Interviewer: The target is pyridoxal phosphate homeostasis protein from Pseudomonadota.

Target sequence: MPENDAAVGRQQRGEFDKAGPRPFVAEQPEFRQGVARAHRASYRRVASARNARDESGTMSEAAERLAEVQGHIADAAQRAQRRAGDICLIAVSKTHDAPAIRPLIAAGQRHFGENRVQEAAAKWPELRAETPGIMLHLIGQLQSNKAEEAVALFDAIHSVDRPSLVQALAKACAKAGRQPQLFVQVNIGDEEQKGGCAVAGLPALLTEAKEAGLTIDGLMAIPPADIEPAPFFALLDELAERHGLPLRSMGMSGDYETAVMLGATHVRVGTALFGPRG

Starting minibinder: MFDFDFDDFEFDGFSDEMYEEYSESFKKLFKFFKNNPDFFDKDDFEKIFKKSKKYYYQLFLNK

Backbone model:
């Protein structure tokens, strides 16, 4: 008798092994609620960051930078008639060691972005053991042979861009019994030497991912360097809308306010939070 | 088919300052659309322009 709704609900839960692997993964509170929970957690952490500033002089620089970025996100969101809690701030921690990261964690930041699986594997198990609720985002290119390690370590992967990676991730997720949030990276500027799926190939890649049992949650892009990014953010937002994808990972330290005003749900901020790297 | 010329596109509502500041980005976007004519048309370009224009007006109102 458990799951009488399961006669209905096994179809619901059946989102079955075939149609459903993603809904179960997507319906896992951590993944489906990841955007909403992350946004709510970020909102609460703004309040916590101000309190942490009062308690530690060393922490106050990280807390001040975090509060400043969160304030800019909130202002941009308000201008676009969005709630600040609907935008996920990802602190880009690549190249920073654990001592540099801990002040932001102490200030309340929970979402962090890394470019390389091996670097993240070396530093994040310790940091996660110290603080519950850390959410890791792989925002750099992923080699297919590292898909299993990436699925085990990351809560989100923003760099899905080719059939071989789709197949490797599908296999890794099936083996792990879990699926991180997935963004397809789009080569929005058509730049030959950049990562990302060509726009012409996007429909086929999304279909292949679905047929392989993956749920794609959004799109990611990095616009061309040294140019006004707003038209490219507007394009990514339009592409996500056309494909019914709720999440848009776009905007970095120099342009996250623009990205928020043009529909970003995830912004990837490094230097504004950690200071210049040089 | 994407068959119009960038120089014929009307930047309705852009001041000279907005055009000077932002037209190069739209020129790059136009080239991108022209290189992908099976996936974009003039209406798509106009949609992106209108989304961007809304943002740019907010910038100039709040400078």
């Amino acid at each position: 008798m458990p799951e009488n709704d399961a006669a209905v609900g096994r179809q619901q839960r059946g989102e079955f092994d075939k149609a459903g692997p993603r809904p179960f993964v997507a319906e896992q509170p951590e993944f489906r609620q990841g955007v909403a929970r992350a946004h709510r957690a970020s909102y609460r952490r703004v309040a916590s960051a101000r309190n942490a500033r009062d308690e530690s002089g060393t922490m106050s620089e990280a807390a001040e930078r975090l509060a400043e970025v969160q304030g800019h996100i909130a202002d941009a969101a308000q201008r676009a008639q969005r709630r600040a809690g609907d935008i996920c701030l990802i602190a880009v921690s690549k190249t920073h060691d654990a001592p540099a990261i801990r002040p932001l964690i102490a200030a309340g930041q929970r979402h962090f972005g890394e470019n390389r699986v091996q670097e993240a594997a070396a530093k994040w198990p310790e940091l996660r053991a110290e603080t519950p609720g850390i959410m890791l985002h792989l925002i750099g290119q992923l080699q297919s042979n590292k898909a299993e390690e990436a699925v085990a370590l990351f809560d989100a992967i923003h760099s899905v861009d080719r059939p071989s990676l789709v197949q490797a991730l599908a296999k890794a997720c099936a083996k792990a019994g879990r699926q991180p949030q997935l963004f397809v990276q789009v080569n929005i500027g058509d730049e030959e030497q950049k990562g990302g799926c060509a726009v012409a190939g996007l429909p086929a890649l999304l279909t292949e991912a679905k047929e392989a049992g993956l749920t794609i949650d959004g799109l990611m892009a990095i616009p061309p360097a040294d140019i006004e990014p707003a038209p490219f953010f507007a394009l990514l937002d339009e592409l996500a809308e056309r494909h019914g994808l709720p999440l848009r990972s776009m905007g970095m330290s120099g342009d996250y306010e623009t990205a928020v005003m043009l529909g970003a749900t995830h912004v990837r901020v490094g230097t504004a939070l950690f200071g210049p790297r040089g | 088919m994407f068959d119009f010329d960038f120089d014929d596109f009307e930047f309705d509502g852009f001041s000279d300052e907005m055009y000077e500041e932002y037209s190069e980005s739209f020129k790059k976007l136009f080239k991108f659309f022209k290189n992908n004519p099976d996936f974009f048309d003039k209406d798509d370009f106009e949609k992106i322009f209108k989304k961007s224009k809304k943002y740019y007006y907010q910038l100039f109102l709040n400078k």

Designer: All structures and binding outcomes here are computer predictions, not measurements.

Interviewer: The first trial changes the binder by Glu24Lys/Ser25Gly/Ile48Tyr. In helix 1, Glu24 has no stable contact and Ser25 hydrogen-bonds to the target's Glu228 backbone. In helix 2, Ile48 lies against the target's Pro231, Ala234, Leu235 and Glu238.

Designer: Predicted affinity falls sharply, and no reliable binding arrangement emerges. Glycine cannot make serine's side-chain hydrogen bond, and tyrosine may be too bulky, but their effects cannot be separated.

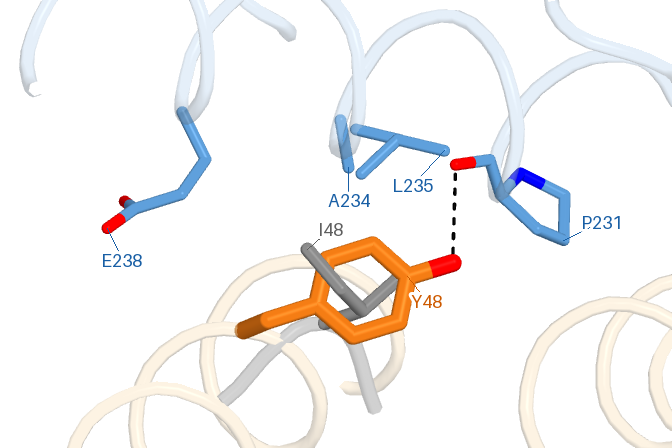
Ile48Tyr beside the target's Pro231, Ala234, Leu235 and Glu238, with the old side chain gray, the new orange and target residues blue. These views use one predicted model apiece and draw its polar contacts as dashes; the text counts only contacts that most of the models share.

Interviewer: What about Ser25Gln/Lys51Leu/Ser52Ile? In helix 2, Lys51 forms salt bridges with the target's Asp237 and Glu238, while Ser52 grazes its Ala230, Pro231 and Ala234.

Designer: This is computed to be strongly unfavorable, again without a dependable placement. Leucine cannot pair with those acids, and the larger glutamine and isoleucine may crowd the interface.

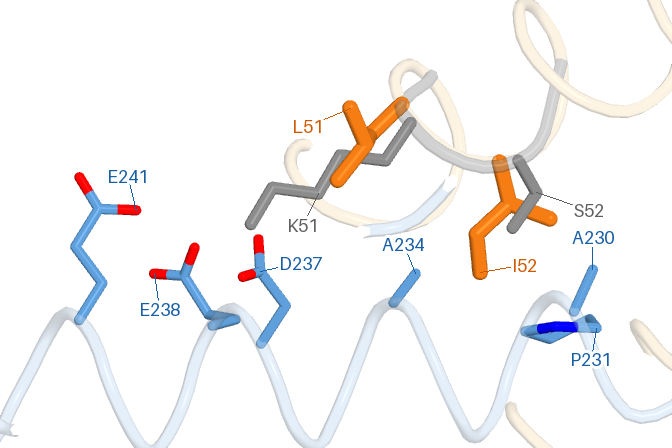
Lys51Leu/Ser52Ile overlaid on the earlier pose, near the target's Ala234, Asp237 and Glu238.

Interviewer: And Ser52Asn alone, at that lightly touching position?

Designer: Predicted affinity increases, making this the running best. Asn52 reaches the target's Leu262, so a little extra length probably helps, even though the binder's Lys51 loses one salt bridge.

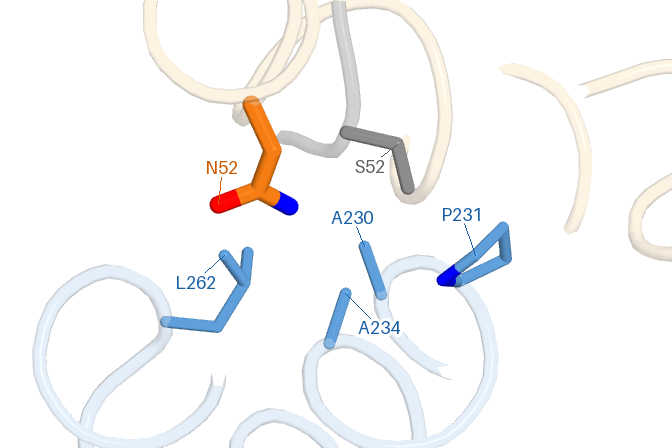
Ser52Asn with the target's Ala230, Pro231, Ala234 and Leu262.

Interviewer: Next is Glu24Lys/Leu59Pro/Asn62Gln. Glu24 now touches the target's Ile227. Late in helix 2, Leu59 rests on the target's Thr258 and Met261, and Asn62 brushes its Arg79.

Designer: Against the running best, this is predicted to be deleterious. Lys24 keeps its contact, but neither Pro59 nor Gln62 holds one. Proline lacks a backbone NH and may disrupt the helix.

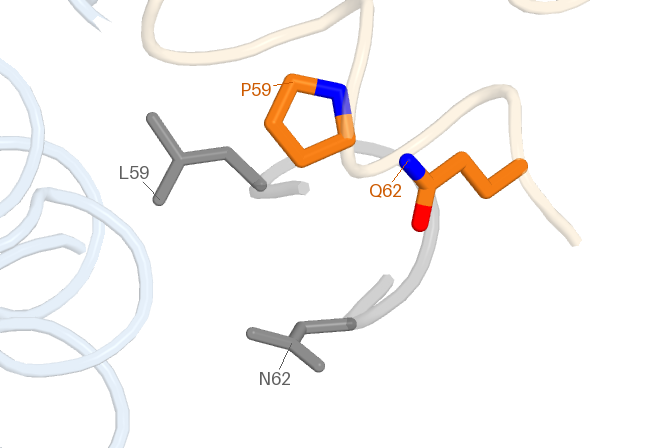
Leu59Pro/Asn62Gln, with the old binder overlaid on the new pose.

Interviewer: How does Ser25Gln/Phe40Gly/Lys47Gln fare? Ser25 still has its hydrogen bond. Phe40, in the loop between the helices, covers the target's Val199, Leu235 and Leu239, and Lys47 pairs with its Glu238.

Designer: Predicted affinity decreases greatly, and the binder shifts. Gln25 loses the hydrogen bond, Gly40 makes no lasting contact, and Gln47 touches the target's Glu238 without a charge to pair with it. Any of these losses could contribute.

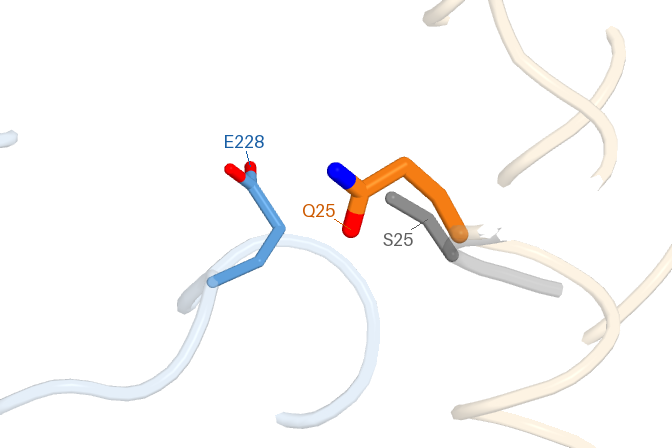
Ser25Gln near the target's Glu228, with the old binder overlaid on the new pose.

Interviewer: Consider Phe32Val/Phe39Leu/Asn52Ala. Phe32, in helix 1, spans the target's Ile188, Gly189, Asp190, Val199 and Leu235. Loop residue Phe39 touches the target's Pro203 and makes a backbone hydrogen bond with its Arg242, while Asn52 meets its Leu262.

Designer: The combination is predicted to be neutral, so the running best stays. Val32 retains only the target's Gly189 and Asp190, Leu39 moves to its Val199 while keeping the hydrogen bond, and Ala52 loses steady contact. The contacts don't explain why these losses are tolerated.

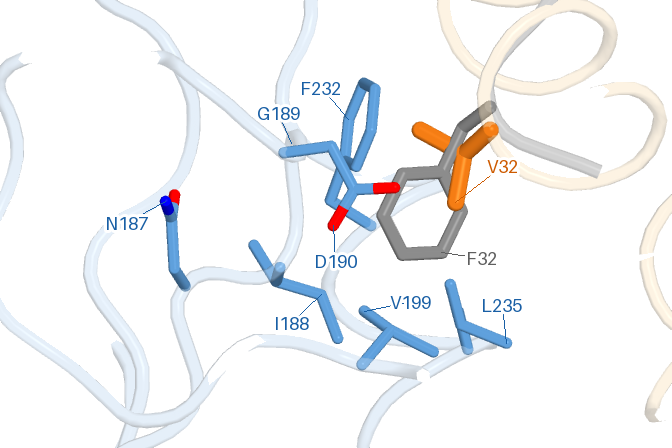
Phe32Val near the target's Ile188, Gly189, Asp190, Val199 and Leu235.

Interviewer: Then comes Tyr22Leu/Ser25Gly/Ile48Leu. Tyr22, in helix 1, and Ser25 both lie against the target's Glu228 and Pro231, and Ile48 against its Ala234, Leu235 and Glu238.

Designer: The trial is computed to be highly unfavorable, with no trustworthy pose. Losing serine's hydrogen bond is again a suspect, though the leucines may also fit poorly.

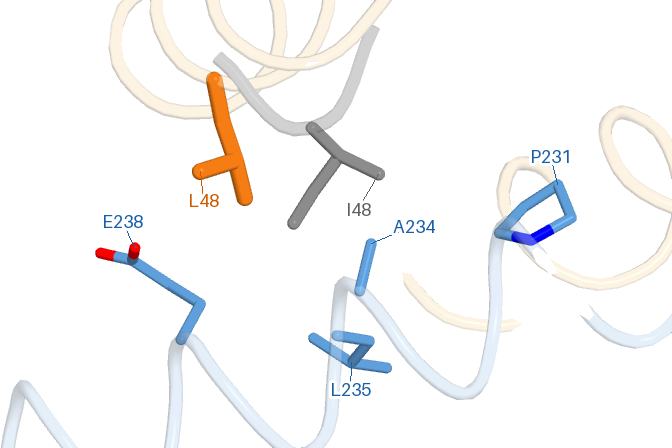
Tyr22Leu/Ser25Gly/Ile48Leu overlaid on the earlier pose, showing Ile48Leu near the target's Ala234, Leu235 and Glu238.

Interviewer: What does Phe40Ser do alone, where the ring covers the target's Val199, Leu235 and Leu239?

Designer: Predicted affinity falls. Ser40 finds no stable partner, and the binder repositions. As with glycine, a small residue probably leaves this hydrophobic patch uncovered.

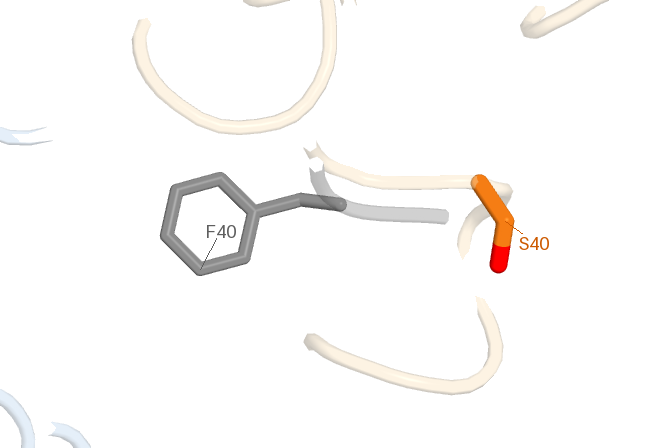
Phe40Ser, with the old binder overlaid on the new pose.

Interviewer: And Glu21Asp/Asn36Phe/Leu59Glu? Glu21, in helix 1, sits near the target's like-charged Glu228. Loop residue Asn36 touches the target's Val199, and Leu59 its Thr258 and Met261.

Designer: Together they are predicted to be strongly deleterious. Asp21 only skims the target's Glu228, Phe36 meets its Ala200, and Glu59 gains a salt bridge with its Arg79 but leaves Thr258. Lost packing, including the binder's Asn52 against the target's Leu262, may outweigh that bridge.

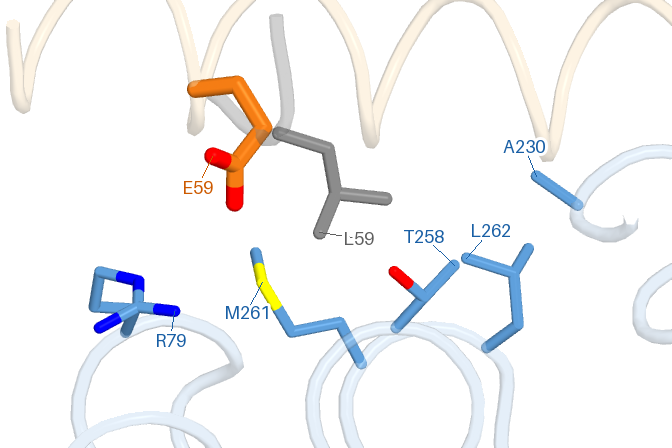
Leu59Glu with the target's Arg79, Thr258 and Met261.

Interviewer: What happens with Ser25Gly/Asn62Ser? Ser25 bonds to the target's Glu228 backbone, and Asn62 just reaches its Arg79.

Designer: There is a large decrease in predicted affinity. Ser62 keeps that faint contact, whereas Gly25 loses the hydrogen bond and only grazes the target. That points toward Ser25, especially since glycine also tends to destabilize helices.

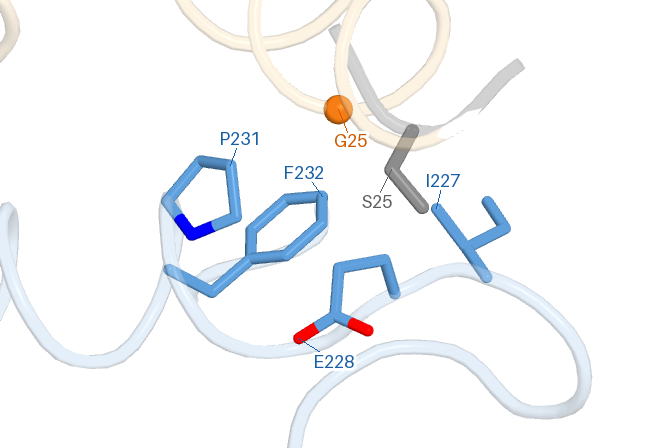
Ser25Gly near the target's Ile227, Glu228, Pro231 and Phe232.

Interviewer: Now take Lys28Ala/Phe39Leu/Leu59Val. Lys28, in helix 1, lies along the target's Pro224, Ile227 and Phe232. Phe39 touches the target's Pro203, and Leu59 its Thr258 and Met261.

Designer: This is computed to be favorable and becomes the running best. Ala28 keeps only the target's Phe232, Leu39 meets its Val199 and Ala200, and Val59 retains both partners. The binder's Gln58 and Asn62 gain hydrogen bonds to the target's Arg79 and Glu257, respectively. Smaller side chains may let the binder settle better, but no single change can be credited.

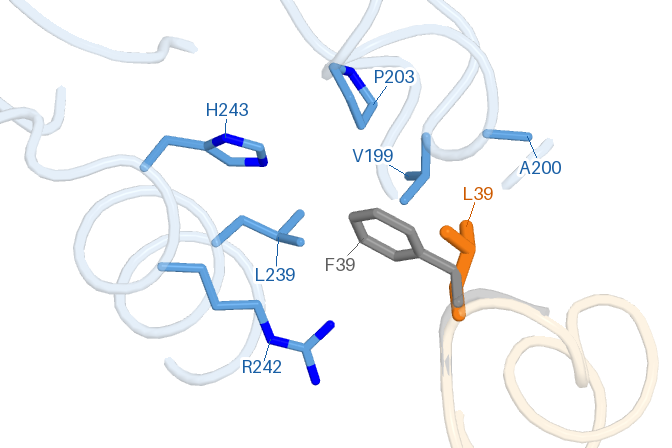
Phe39Leu with the target's Val199, Ala200, Pro203 and Arg242.

Interviewer: What of Asn52Ala by itself, with Asn52 still against the target's Leu262?

Designer: Predicted affinity falls steeply. Ala52 touches the target's Pro231 instead, and the binder's Lys51 loses salt bridges to the target's Glu238 and Glu241. Asparagine may help hold this helix in place, though the earlier neutral combination suggests its value depends on context.

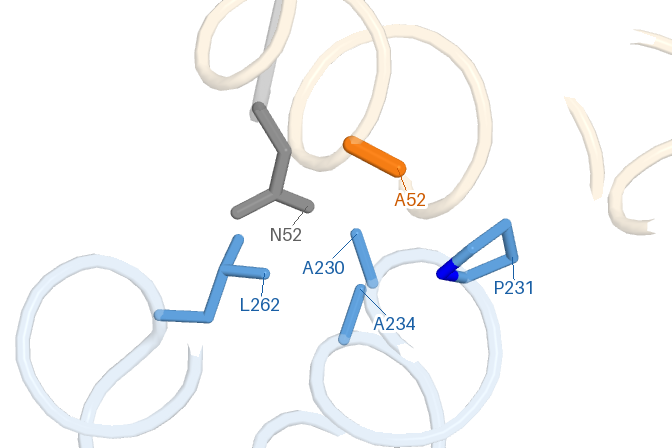
Asn52Ala near the target's Pro231 and Leu262, with the old binder overlaid on the new pose.

Interviewer: How about Leu39Tyr/Lys47Arg? Leu39 contacts the target's Val199 and Ala200, and Lys47 forms a salt bridge with its Glu238.

Designer: Predicted affinity rises, and both changes join the running best. Tyr39 nestles against the target's Val199, Pro203, Leu239 and Arg242, keeps the backbone hydrogen bond, and adds one to its His243. Arg47 preserves the salt bridge, though near the target's positive Arg242. A ring with a polar tip plausibly suits this mixed surface, but neither change is tested alone.

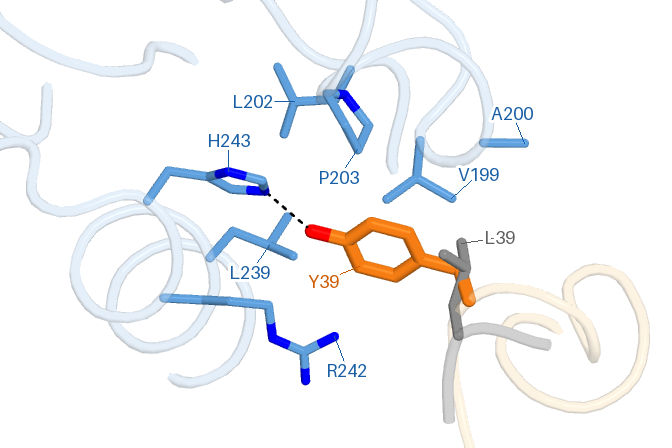
Leu39Tyr with the target's Val199, Pro203, Leu239, Arg242 and His243.

Interviewer: Next is Tyr22Phe/Asn62Ser/Lys63Arg. Tyr22 touches the target's Glu228 and Pro231, Asn62 hydrogen-bonds to its Arg79 and Glu257, and the binder's terminal Lys63 pairs with the target's Glu228.

Designer: Predicted affinity is essentially unchanged, and the running best stands. Phe22 loses the target's Pro231 and Ser62 both hydrogen bonds, while Arg63 keeps its salt bridge and adds a hydrogen bond to the target's Thr258. Gains and losses may cancel.

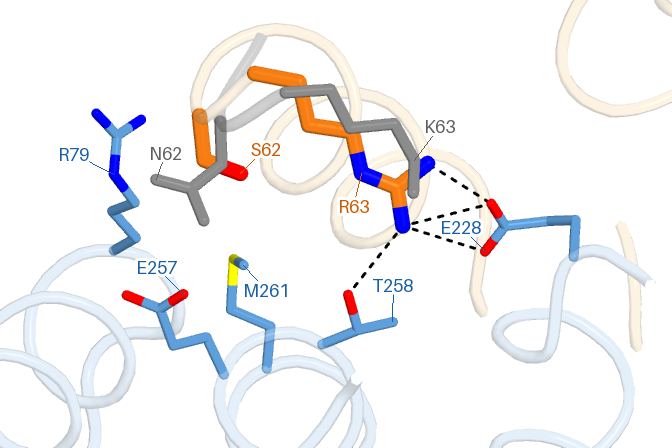
Asn62Ser/Lys63Arg with the target's Arg79, Glu228, Glu257 and Thr258.

Interviewer: And Ile48Leu/Asn52Ala/Lys54Asp? Ile48 contacts the target's Leu235 and Glu238, Asn52 its Leu262, and Lys54, also in helix 2, grazes its Gln81.

Designer: The set is predicted to be deleterious, and the pose moves. Leu48 adds the target's Ala234, Ala52 trades its Leu262 for Pro231, and Asp54 has no steady partner. Removing Asn52 is a plausible cause, given its result alone.

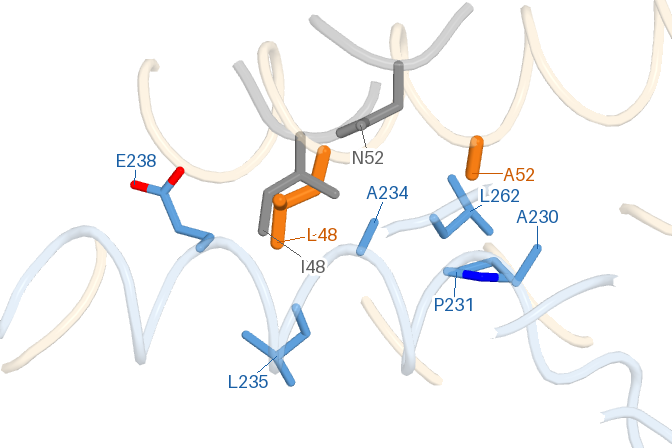
Ile48Leu/Asn52Ala near the target's Pro231, Ala234, Leu235 and Leu262.

Interviewer: Which design is best overall?

Designer: The one carrying Lys28Ala/Phe39Tyr/Lys47Arg/Ser52Asn/Leu59Val relative to the start. Its predicted affinity is far higher, and its interface is modelled with confidence.

Final sequence: MFDFDFDDFEFDGFSDEMYEEYSESFKALFKFFKNNPDYFDKDDFERIFKKNKKYYYQVFLNK

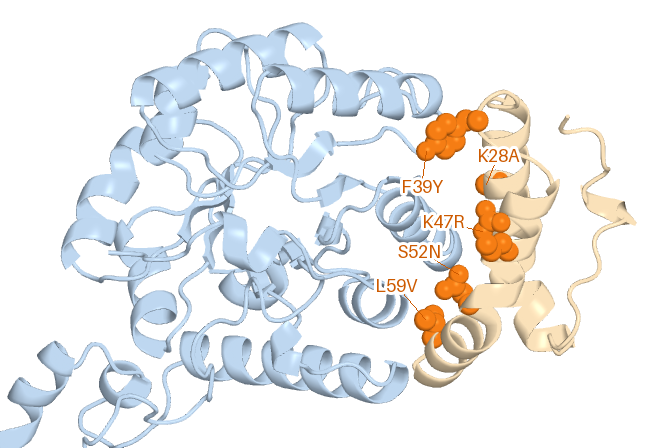
The final complex, with the target pale blue, the binder pale orange and side chains that differ from the start as orange spheres.

Interviewer: What does this target want from a binder?

Designer: The predictions favor hydrophobic cover over the target's Val199, Phe232, Leu235 and Leu239, supplied by the binder's Leu29, Phe32, Phe40 and Ile48, with Tyr39 adding a hydrogen bond at the edge. They favor a small hydrogen-bonding serine at binder position 25, asparagine at 52 reaching the target's Leu262, and a nonpolar residue such as valine at 59. Positive side chains at binder positions 47 and 51 complement the target's Glu238 and Glu241.

The predictions argue against shrinking the binder's Phe40, putting alanine alone at 52, or placing proline or glutamate at 59, though those last two appear only in combinations. Replacing the binder's Ser25 is never tested alone either, but every trial that does so is computed to be strongly unfavorable.